Weighing edits to an antibody against MazG

A phenylalanine stands out from one helix of the bacterial nucleoside triphosphate pyrophosphohydrolase MazG, a greasy ring in a site otherwise rich in charged and polar side chains. The binder modelled against this site is an antibody Fv.

Target sequence: MWDREQTHESLIRYLEEETGEFIQAVKSRDTENMKEELGDILLQVMFHSQIAKKNGKFTIDDVIDTLVSKLKRRHPHVFAGKKVDSVKEILNNWKEIKKLERRS

Starting design: VH: EVTLKESGPALVKPTQTLTLTCTFSGFSLSISQMSFGWIRQPPGKALEWLANIYSDDEEVYNPSLKNRLTISKDTSKNQVVLTMTNMDPVDTATYYCARVKSHGLVVWGQGTMVTVSS VL: DIQMTQSPSSLSASVGDRVTITCLASEDVLGGLAWYQQKPGKAPKLLIYAGFILKSGVPSRFSGSGSGTDYTLTISSLQPEDFATYYCQQNDSKDFTFGGGTKVEIK

Structure prediction before any mutation:
Amino acid sequence: MWDREQTHESLIRYLEEETGEFIQAVKSRDTENMKEELGDILLQVMFHSQIAKKNGKFTIDDVIDTLVSKLKRRHPHVFAGKKVDSVKEILNNWKEIKKLERRS
Amino acid sequence: EVTLKESGPALVKPTQTLTLTCTFSGFSLSISQMSFGWIRQPPGKALEWLANIYSDDEEVYNPSLKNRLTISKDTSKNQVVLTMTNMDPVDTATYYCARVKSHGLVVWGQGTMVTVSS
Amino acid sequence: DIQMTQSPSSLSASVGDRVTITCLASEDVLGGLAWYQQKPGKAPKLLIYAGFILKSGVPSRFSGSGSGTDYTLTISSLQPEDFATYYCQQNDSKDFTFGGGTKVEIK
Repeated sequence: MWDREQTHESLIRYLEEETGEFIQAVKSRDTENMKEELGDILLQVMFHSQIAKKNGKFTIDDVIDTLVSKLKRRHPHVFAGKKVDSVKEILNNWKEIKKLERRS
Repeated sequence: EVTLKESGPALVKPTQTLTLTCTFSGFSLSISQMSFGWIRQPPGKALEWLANIYSDDEEVYNPSLKNRLTISKDTSKNQVVLTMTNMDPVDTATYYCARVKSHGLVVWGQGTMVTVSS
Repeated sequence: DIQMTQSPSSLSASVGDRVTITCLASEDVLGGLAWYQQKPGKAPKLLIYAGFILKSGVPSRFSGSGSGTDYTLTISSLQPEDFATYYCQQNDSKDFTFGGGTKVEIK
């Protein structure tokens, strides 16, 4: 049965495409396009998180919390002051996307 | 940076098969790793999505036109091809190709006008 | 499949006015909503995606908002070059569906 609804599986091809485009931008030293393609990869994270939320599995908050916990546990000496601030900046960007995800 | 250009006949007779090509240029990544779509617009009317072909070669068609449409890639020519059978005067429209991403139709061709009449 | 209802079908406004266009989906599209601008005789161009994100190069007077089934395109201060037809489109399903369009005319 063909499936018209977007699913985790149906989005895999987009993640692959955006990753390939980022790699191509790196190889061509196209810094502006590198920034755009990283943004398109972040969109894939957002869309997968929205599907997971719809299905009652997890949210983008859960994804961000998992990453932060993993980074602190695995690299405590790297994040023990200076890089904690860098992780907060990354989290602030993701929390900004989360706020927009909730808006009506 | 990247462009799409539609080509094909400007005039088609009723019952004939329309074949349109969309040529991709300005990017070194193969079109086999990209997703594309076709959209049409009758004069003075709204946009109507026709079909998508994805980077994994899945083909998805507008259900109301599914039996008349075929979309394919010709990677050797950097082209995406749309075939529409049994043309009728109501199919008179501007036909666009576009690059498909998960968030929409991010690059559009200029469109090609196809008139269906005797 | 998901039906998209756009309102109004047309409007007239003066330069400097705030303009609001509404798009209603028949079911939740989970932020998979795009807005396109089409000027006469030209191809559409992507204006806003994911309901609220401006495409690179789009003026900041354009904004998108909404969630679930209800989405809004706003032009905060209408300019003469904004005379166009605007379309919403859902891409939450593989069946891309467009709204009927909103023609914006400048008085």

Binder residues carry H: for the heavy chain or L: for the light chain, numbered sequentially along each, and target residues have no prefix. At the start, CDR-H3 meets the target's Phe47 and an acidic patch around Glu21, CDR-H2 meets Arg13, and CDR-L3 follows the loop from Arg4 to Gln6. All structures and binding changes here are computed predictions, not measurements.

Problem 1. Does tyrosine in place of H:Ser55 hurt or help binding?

Solution. It is predicted to hurt badly, so serine stays. This CDR-H2 serine only grazes Arg13 and Glu17. With tyrosine, the complex cannot be modelled reliably; the ring may lack room, but there are no dependable contacts to confirm that.

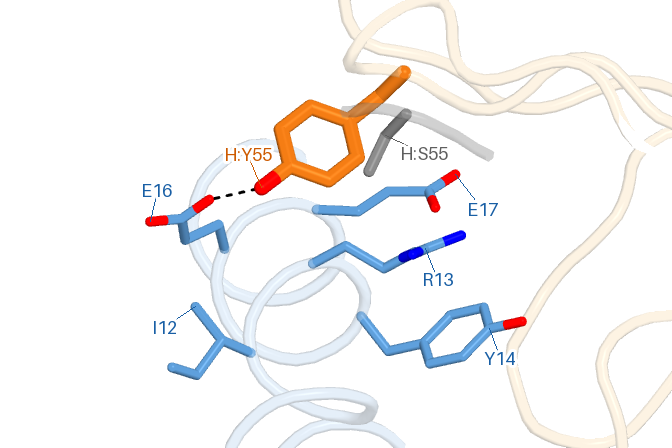
Tyrosine (orange) in place of H:Ser55 (gray), with target residues including Arg13, Tyr14 and Glu17 in blue. Dashes in these pictures mark polar contacts in a single prediction; the discussion ignores those that don't recur across predictions.

Problem 2. Would phenylalanine in place of L:Gly32 hurt how the binder sticks?

Solution. No, it should help, and the edit is carried forward. Glycine makes no lasting contact from CDR-L1, whereas the ring rests against Gln6, Leu11 and Phe47, probably covering exposed hydrophobic surface. Heavy-chain contacts shift too: H:His103 gains a hydrogen bond to Asp40, while H:Lys101 loses its salt bridge to Glu37.

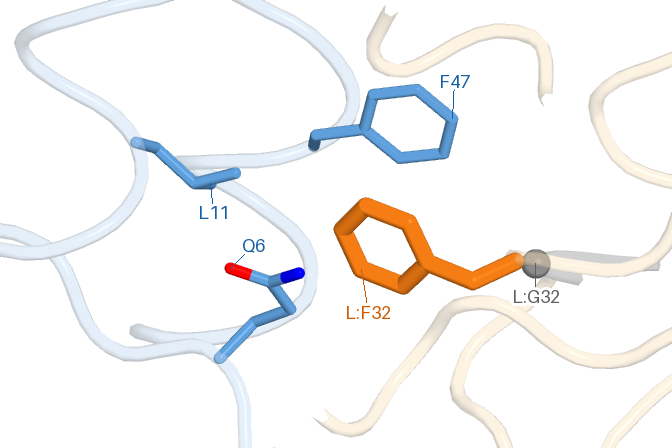
Phenylalanine in place of L:Gly32, with target Gln6, Leu11 and Phe47.

Problem 3. Is there any binding penalty from leucine in place of L:Lys94 together with arginine in place of L:Asp95?

Solution. None; the prediction is a bonus, and both CDR-L3 edits are kept. Leucine preserves the backbone hydrogen bond and packing with Arg4 while removing a positive charge beside it. L:Arg95 trades aspartate's salt bridge with Arg4 for contact with Met1, including a hydrogen bond to its backbone, and H:Glu58 now pairs with Arg4. Neither edit can be credited alone.

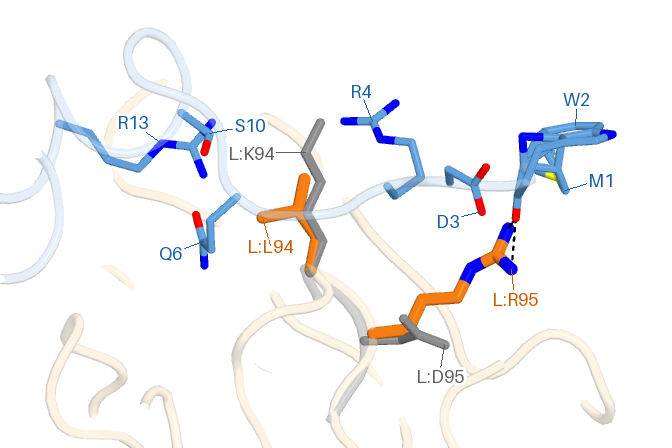
Leucine in place of L:Lys94 and arginine in place of L:Asp95, with target Met1, Asp3 and Arg4.

Problem 4. Would you expect phenylalanine in place of H:Leu29 to loosen the binder's hold?

Solution. No, the modelled hold is about the same, and leucine stays. From CDR-H1, leucine lies against Glu17, Gly20 and Glu21. The ring exchanges Glu17 for Gln24, apparently an even trade on this largely polar stretch of helix.

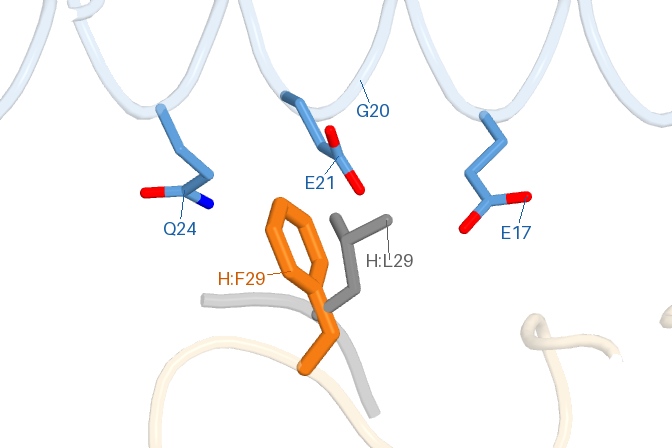
Phenylalanine in place of H:Leu29, with target Glu17, Gly20, Glu21 and Gln24.

Problem 5. How would histidine in place of H:Arg99 change the interaction?

Solution. It is predicted to change little, so arginine stays. In CDR-H3, salt bridges to Glu17 and Glu21 give way to a hydrogen bond to Glu17. Perhaps those bridges barely repay the cost of stripping water from their charges.

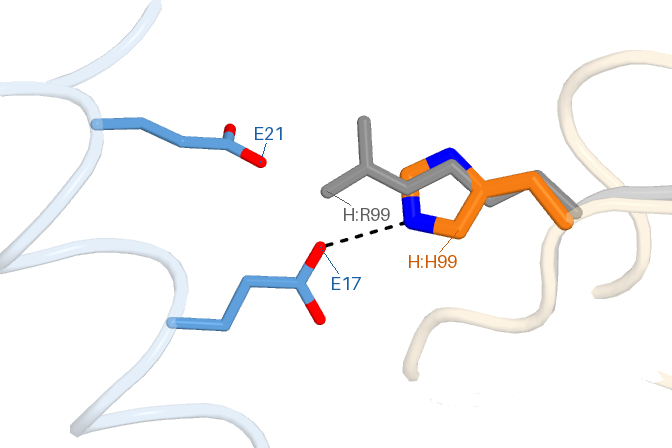
Histidine in place of H:Arg99, with target Glu17 and Glu21.

Problem 6. What happens to predicted affinity with glutamine in place of L:Leu30 and alanine in place of L:Asn91?

Solution. Predicted affinity falls, and both edits are dropped. Glutamine in CDR-L1 still meets Lys54, and alanine in CDR-L3 keeps the backbone hydrogen bond to Gln6. Elsewhere, H:His103 leaves Asp40 for Phe47. That lost hydrogen bond or the loss of leucine's nonpolar surface may matter, but this step cannot separate the edits.

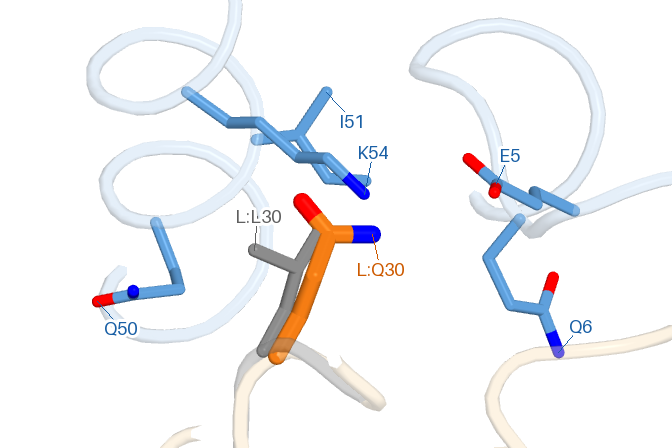
Glutamine in place of L:Leu30, with target Gln50, Ile51 and Lys54.

Problem 7. Does lysine in place of H:Ser28 hurt or help binding?

Solution. Neither, by the prediction, so serine remains. Either side chain touches Gln24 from CDR-H1, and lysine forms no salt bridge with nearby Glu21, so its charge seems to go unused.

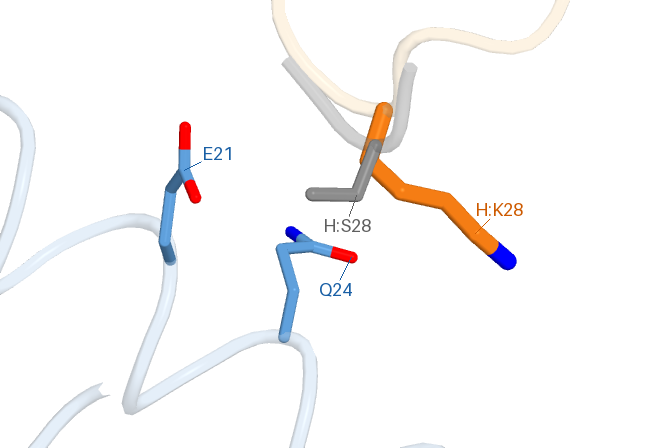
Lysine in place of H:Ser28, with target Glu21 and Gln24.

Problem 8. Would valine in place of L:Leu30 hurt how the binder sticks?

Solution. No real effect is expected, and leucine is retained. Valine keeps the contact with Lys54 and adds Gln50, while L:Phe32 reaches Ile51. A shorter aliphatic side chain appears to serve equally well.

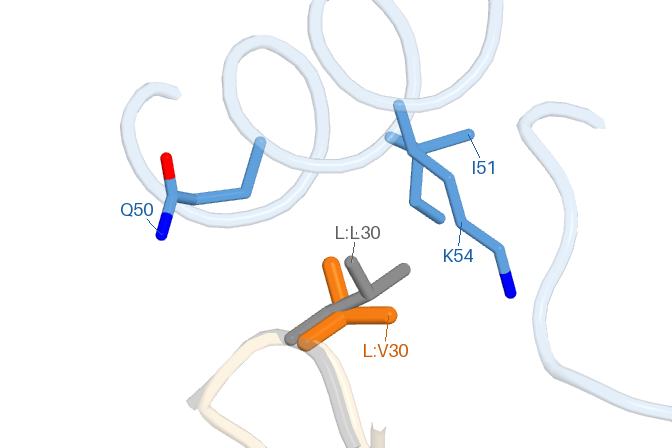
Valine in place of L:Leu30, with target Gln50, Ile51 and Lys54.

Problem 9. Is there any binding penalty from arginine in place of L:Phe32?

Solution. Yes, a penalty is predicted, so phenylalanine stays. Arginine lies along Phe47 and Ile51 but gives up Gln6 and Leu11, and CDR-H1 loses some packing as well. A flexible, charged side chain is probably a poor substitute for a ring on this hydrophobic patch.

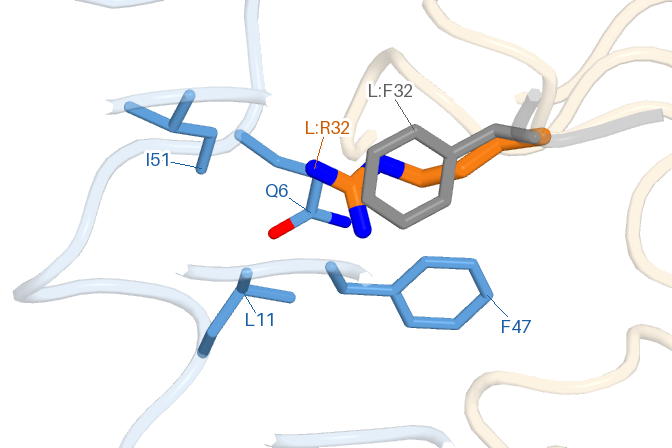
Arginine in place of L:Phe32, with target Gln6, Leu11, Phe47 and Ile51.

Problem 10. Would you expect arginine in place of H:Ser35 to loosen the binder's hold?

Solution. Yes, the modelled hold loosens greatly, and the edit is discarded. This CDR-H1 serine has no consistent target contact; arginine reaches Arg13 and Tyr14 and forms a salt bridge with Glu17. However, H:Tyr54 loses its packing against Arg13, and H:Glu58 its bridge to Arg4. The bulky newcomer may be displacing its neighbors.

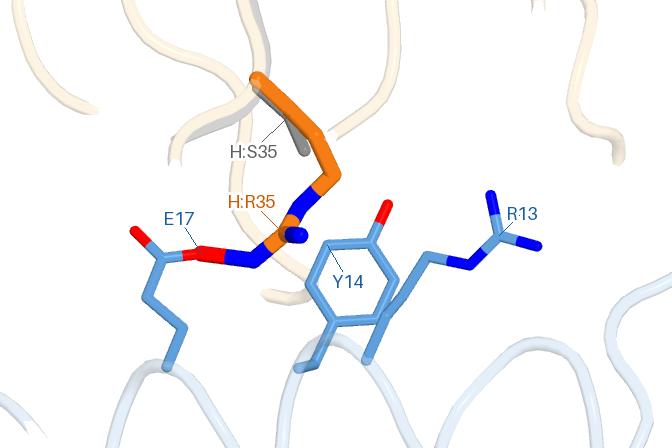
Arginine in place of H:Ser35, with target Arg13, Tyr14 and Glu17.

Problem 11. How would lysine in place of L:Glu27 and serine in place of L:Phe32 change the interaction?

Solution. They are predicted to weaken it, and neither CDR-L1 edit is kept. Lysine removes a negative charge near Glu5 but only brushes Asp3 and Glu5. Serine loses Gln6 and Leu11 and scarcely reaches Phe47, while L:Asn91 loses its backbone hydrogen bond to Gln6. Steps 2 and 9 make the missing ring the likelier cause, though lysine is not tested alone.

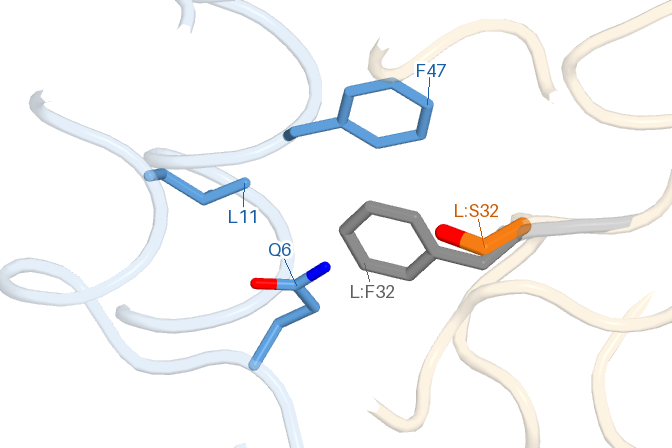
Serine in place of L:Phe32, with target Gln6, Leu11 and Phe47.

Problem 12. What happens to predicted affinity with valine in place of L:Ile53?

Solution. Predicted affinity holds steady, and isoleucine stays. It only skims Leu43 from CDR-L2, so presumably little is lost when the shorter valine falls out of reach.

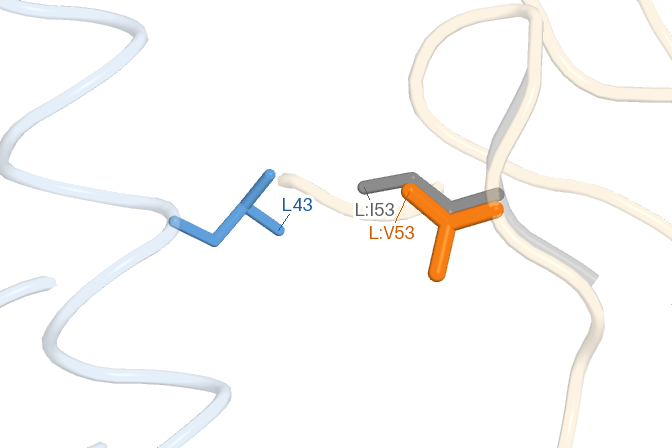
Valine in place of L:Ile53, with target Leu43.

Problem 13. Does lysine in place of H:Ser35 hurt or help binding?

Solution. Neither; predicted binding is level with the best design so far, which keeps serine. Unlike serine, lysine contacts Arg13 and Tyr14, hydrogen-bonds to the Arg13 backbone and pairs with Glu17. It also spares the contacts that arginine disrupts, suggesting that the trouble in step 10 is arginine's broad head more than its charge. The new contacts bring no evident gain.

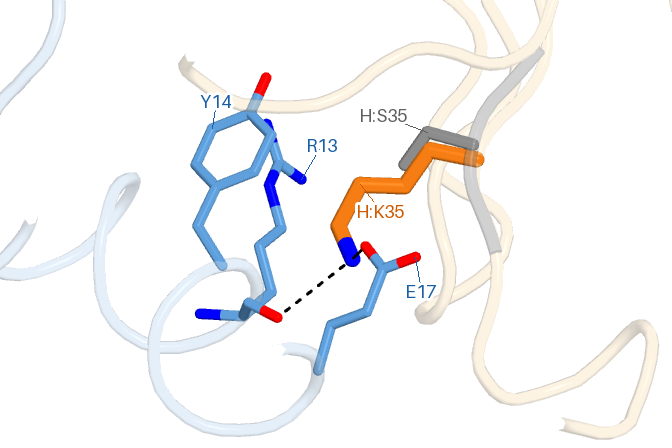
Lysine in place of H:Ser35, with target Arg13, Tyr14 and Glu17.

Problem 14. Would phenylalanine in place of L:Asp92 hurt how the binder sticks?

Solution. No, it is predicted to help, and this becomes the best design so far. The CDR-L3 aspartate sits against Glu5, acid beside acid. Phenylalanine keeps the backbone hydrogen bond with Gln6 and lies across Glu5 and Gln6, while L:Leu30 gains Gln50 and Ile51. Both relief of repulsion and added packing plausibly contribute.

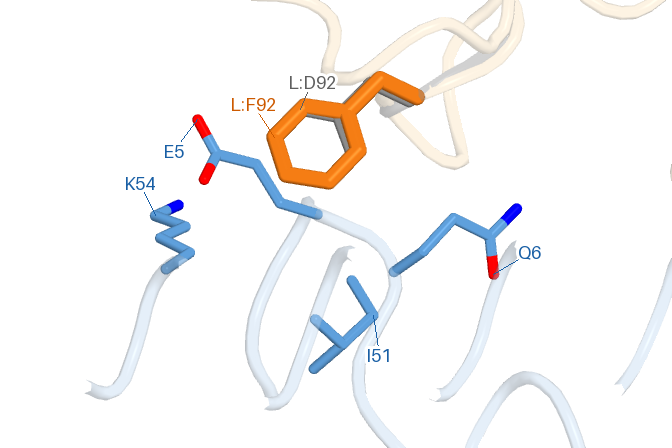
Phenylalanine in place of L:Asp92, with target Glu5, Gln6, Ile51 and Lys54.

Problem 15. Is there any binding penalty from histidine in place of H:Leu29?

Solution. None is predicted, and no bonus either, so leucine stays. Histidine gives up the packing against Glu17, Gly20 and Glu21 and merely grazes Gln24. Together with step 4, this suggests that the position contributes little.

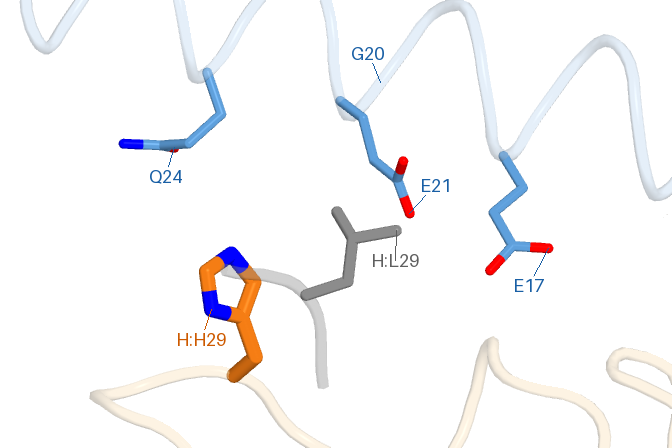
Histidine in place of H:Leu29, with target Glu17, Gly20, Glu21 and Gln24.

Problem 16. Would you expect glutamate in place of L:Arg95 to loosen the binder's hold?

Solution. No, the computed hold is essentially unchanged, and arginine remains. By now arginine makes only glancing contact with Arg4, while glutamate sits near the similarly charged Asp3. Tolerance of a charge reversal suggests a loosely engaged position at the rim.

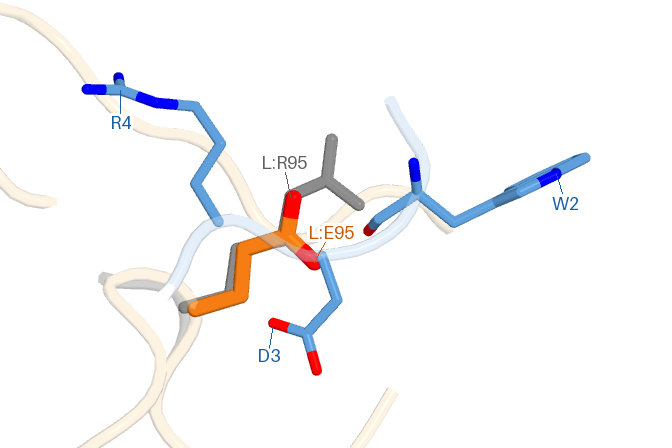
Glutamate in place of L:Arg95, with target Trp2, Asp3 and Arg4.

Problem 17. How would methionine in place of L:Ala50 and tryptophan in place of L:Leu94 change the interaction?

Solution. They are expected to weaken it, and both are dropped. In CDR-L2, methionine adds Leu43 and Met46 to alanine's contact with Phe47. Tryptophan keeps Arg4, loses Gln6 and reaches Glu5, Ser10 and Arg13. Meanwhile H:Glu58 loses its salt bridge to Arg13, and L:Leu30 leaves Gln50. Crowding is plausible, but either edit could be responsible.

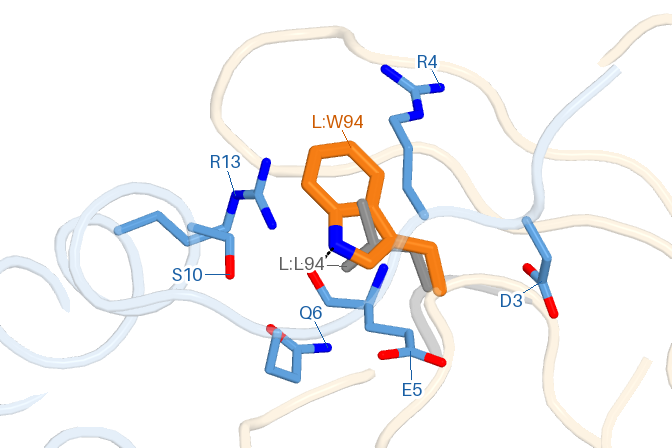
Tryptophan in place of L:Leu94, with target Arg4, Glu5, Ser10 and Arg13.

The best design overall is that of step 14, with L:Phe32, L:Phe92, L:Leu94 and L:Arg95 and an unchanged heavy chain. Its interface is confidently modelled, and its predicted binding is far better than that of the start.

Final design: VH: EVTLKESGPALVKPTQTLTLTCTFSGFSLSISQMSFGWIRQPPGKALEWLANIYSDDEEVYNPSLKNRLTISKDTSKNQVVLTMTNMDPVDTATYYCARVKSHGLVVWGQGTMVTVSS VL: DIQMTQSPSSLSASVGDRVTITCLASEDVLGFLAWYQQKPGKAPKLLIYAGFILKSGVPSRFSGSGSGTDYTLTISSLQPEDFATYYCQQNFSLRFTFGGGTKVEIK

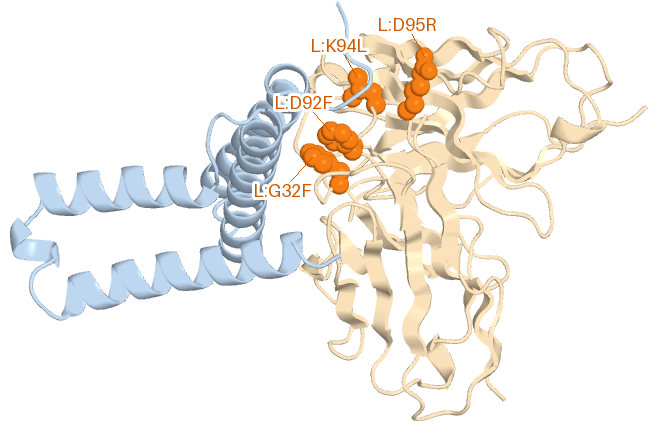
The whole final complex, with the target pale blue, the binder pale orange and the side chains that differ from the start as orange spheres.

Against this target, the predictions favor an aromatic ring at L:32 to cover Leu11 and Phe47, and phenylalanine over an acid at L:92 beside Glu5. They also favor leucine at L:94 with arginine at L:95, as a pair, although glutamate does as well at L:95. Backbone hydrogen bonds fasten CDR-L3 to Arg4 and Gln6, and either leucine or valine suits L:30 beside Lys54.

The modelled heavy chain supplies matching charges and polar groups: H:Asp56 and H:Glu58 face Arg13, H:Lys101 faces Glu18 and Asp40, and H:Ser102 and H:His103 hydrogen-bond to Gln44 and Asp40, though no edit tests these positions. H:28, H:29, H:99 and L:53 tolerate the alternatives tried.

The predictions argue most strongly against tyrosine at H:55 and arginine at H:35, where serine suffices. They also disfavor removing the ring at L:32, pairing glutamine at L:30 with alanine at L:91, and pairing methionine at L:50 with tryptophan at L:94. Added bulk seems most useful where it covers nonpolar surface or replaces a repelling charge, and extra contacts alone do not ensure better predicted binding.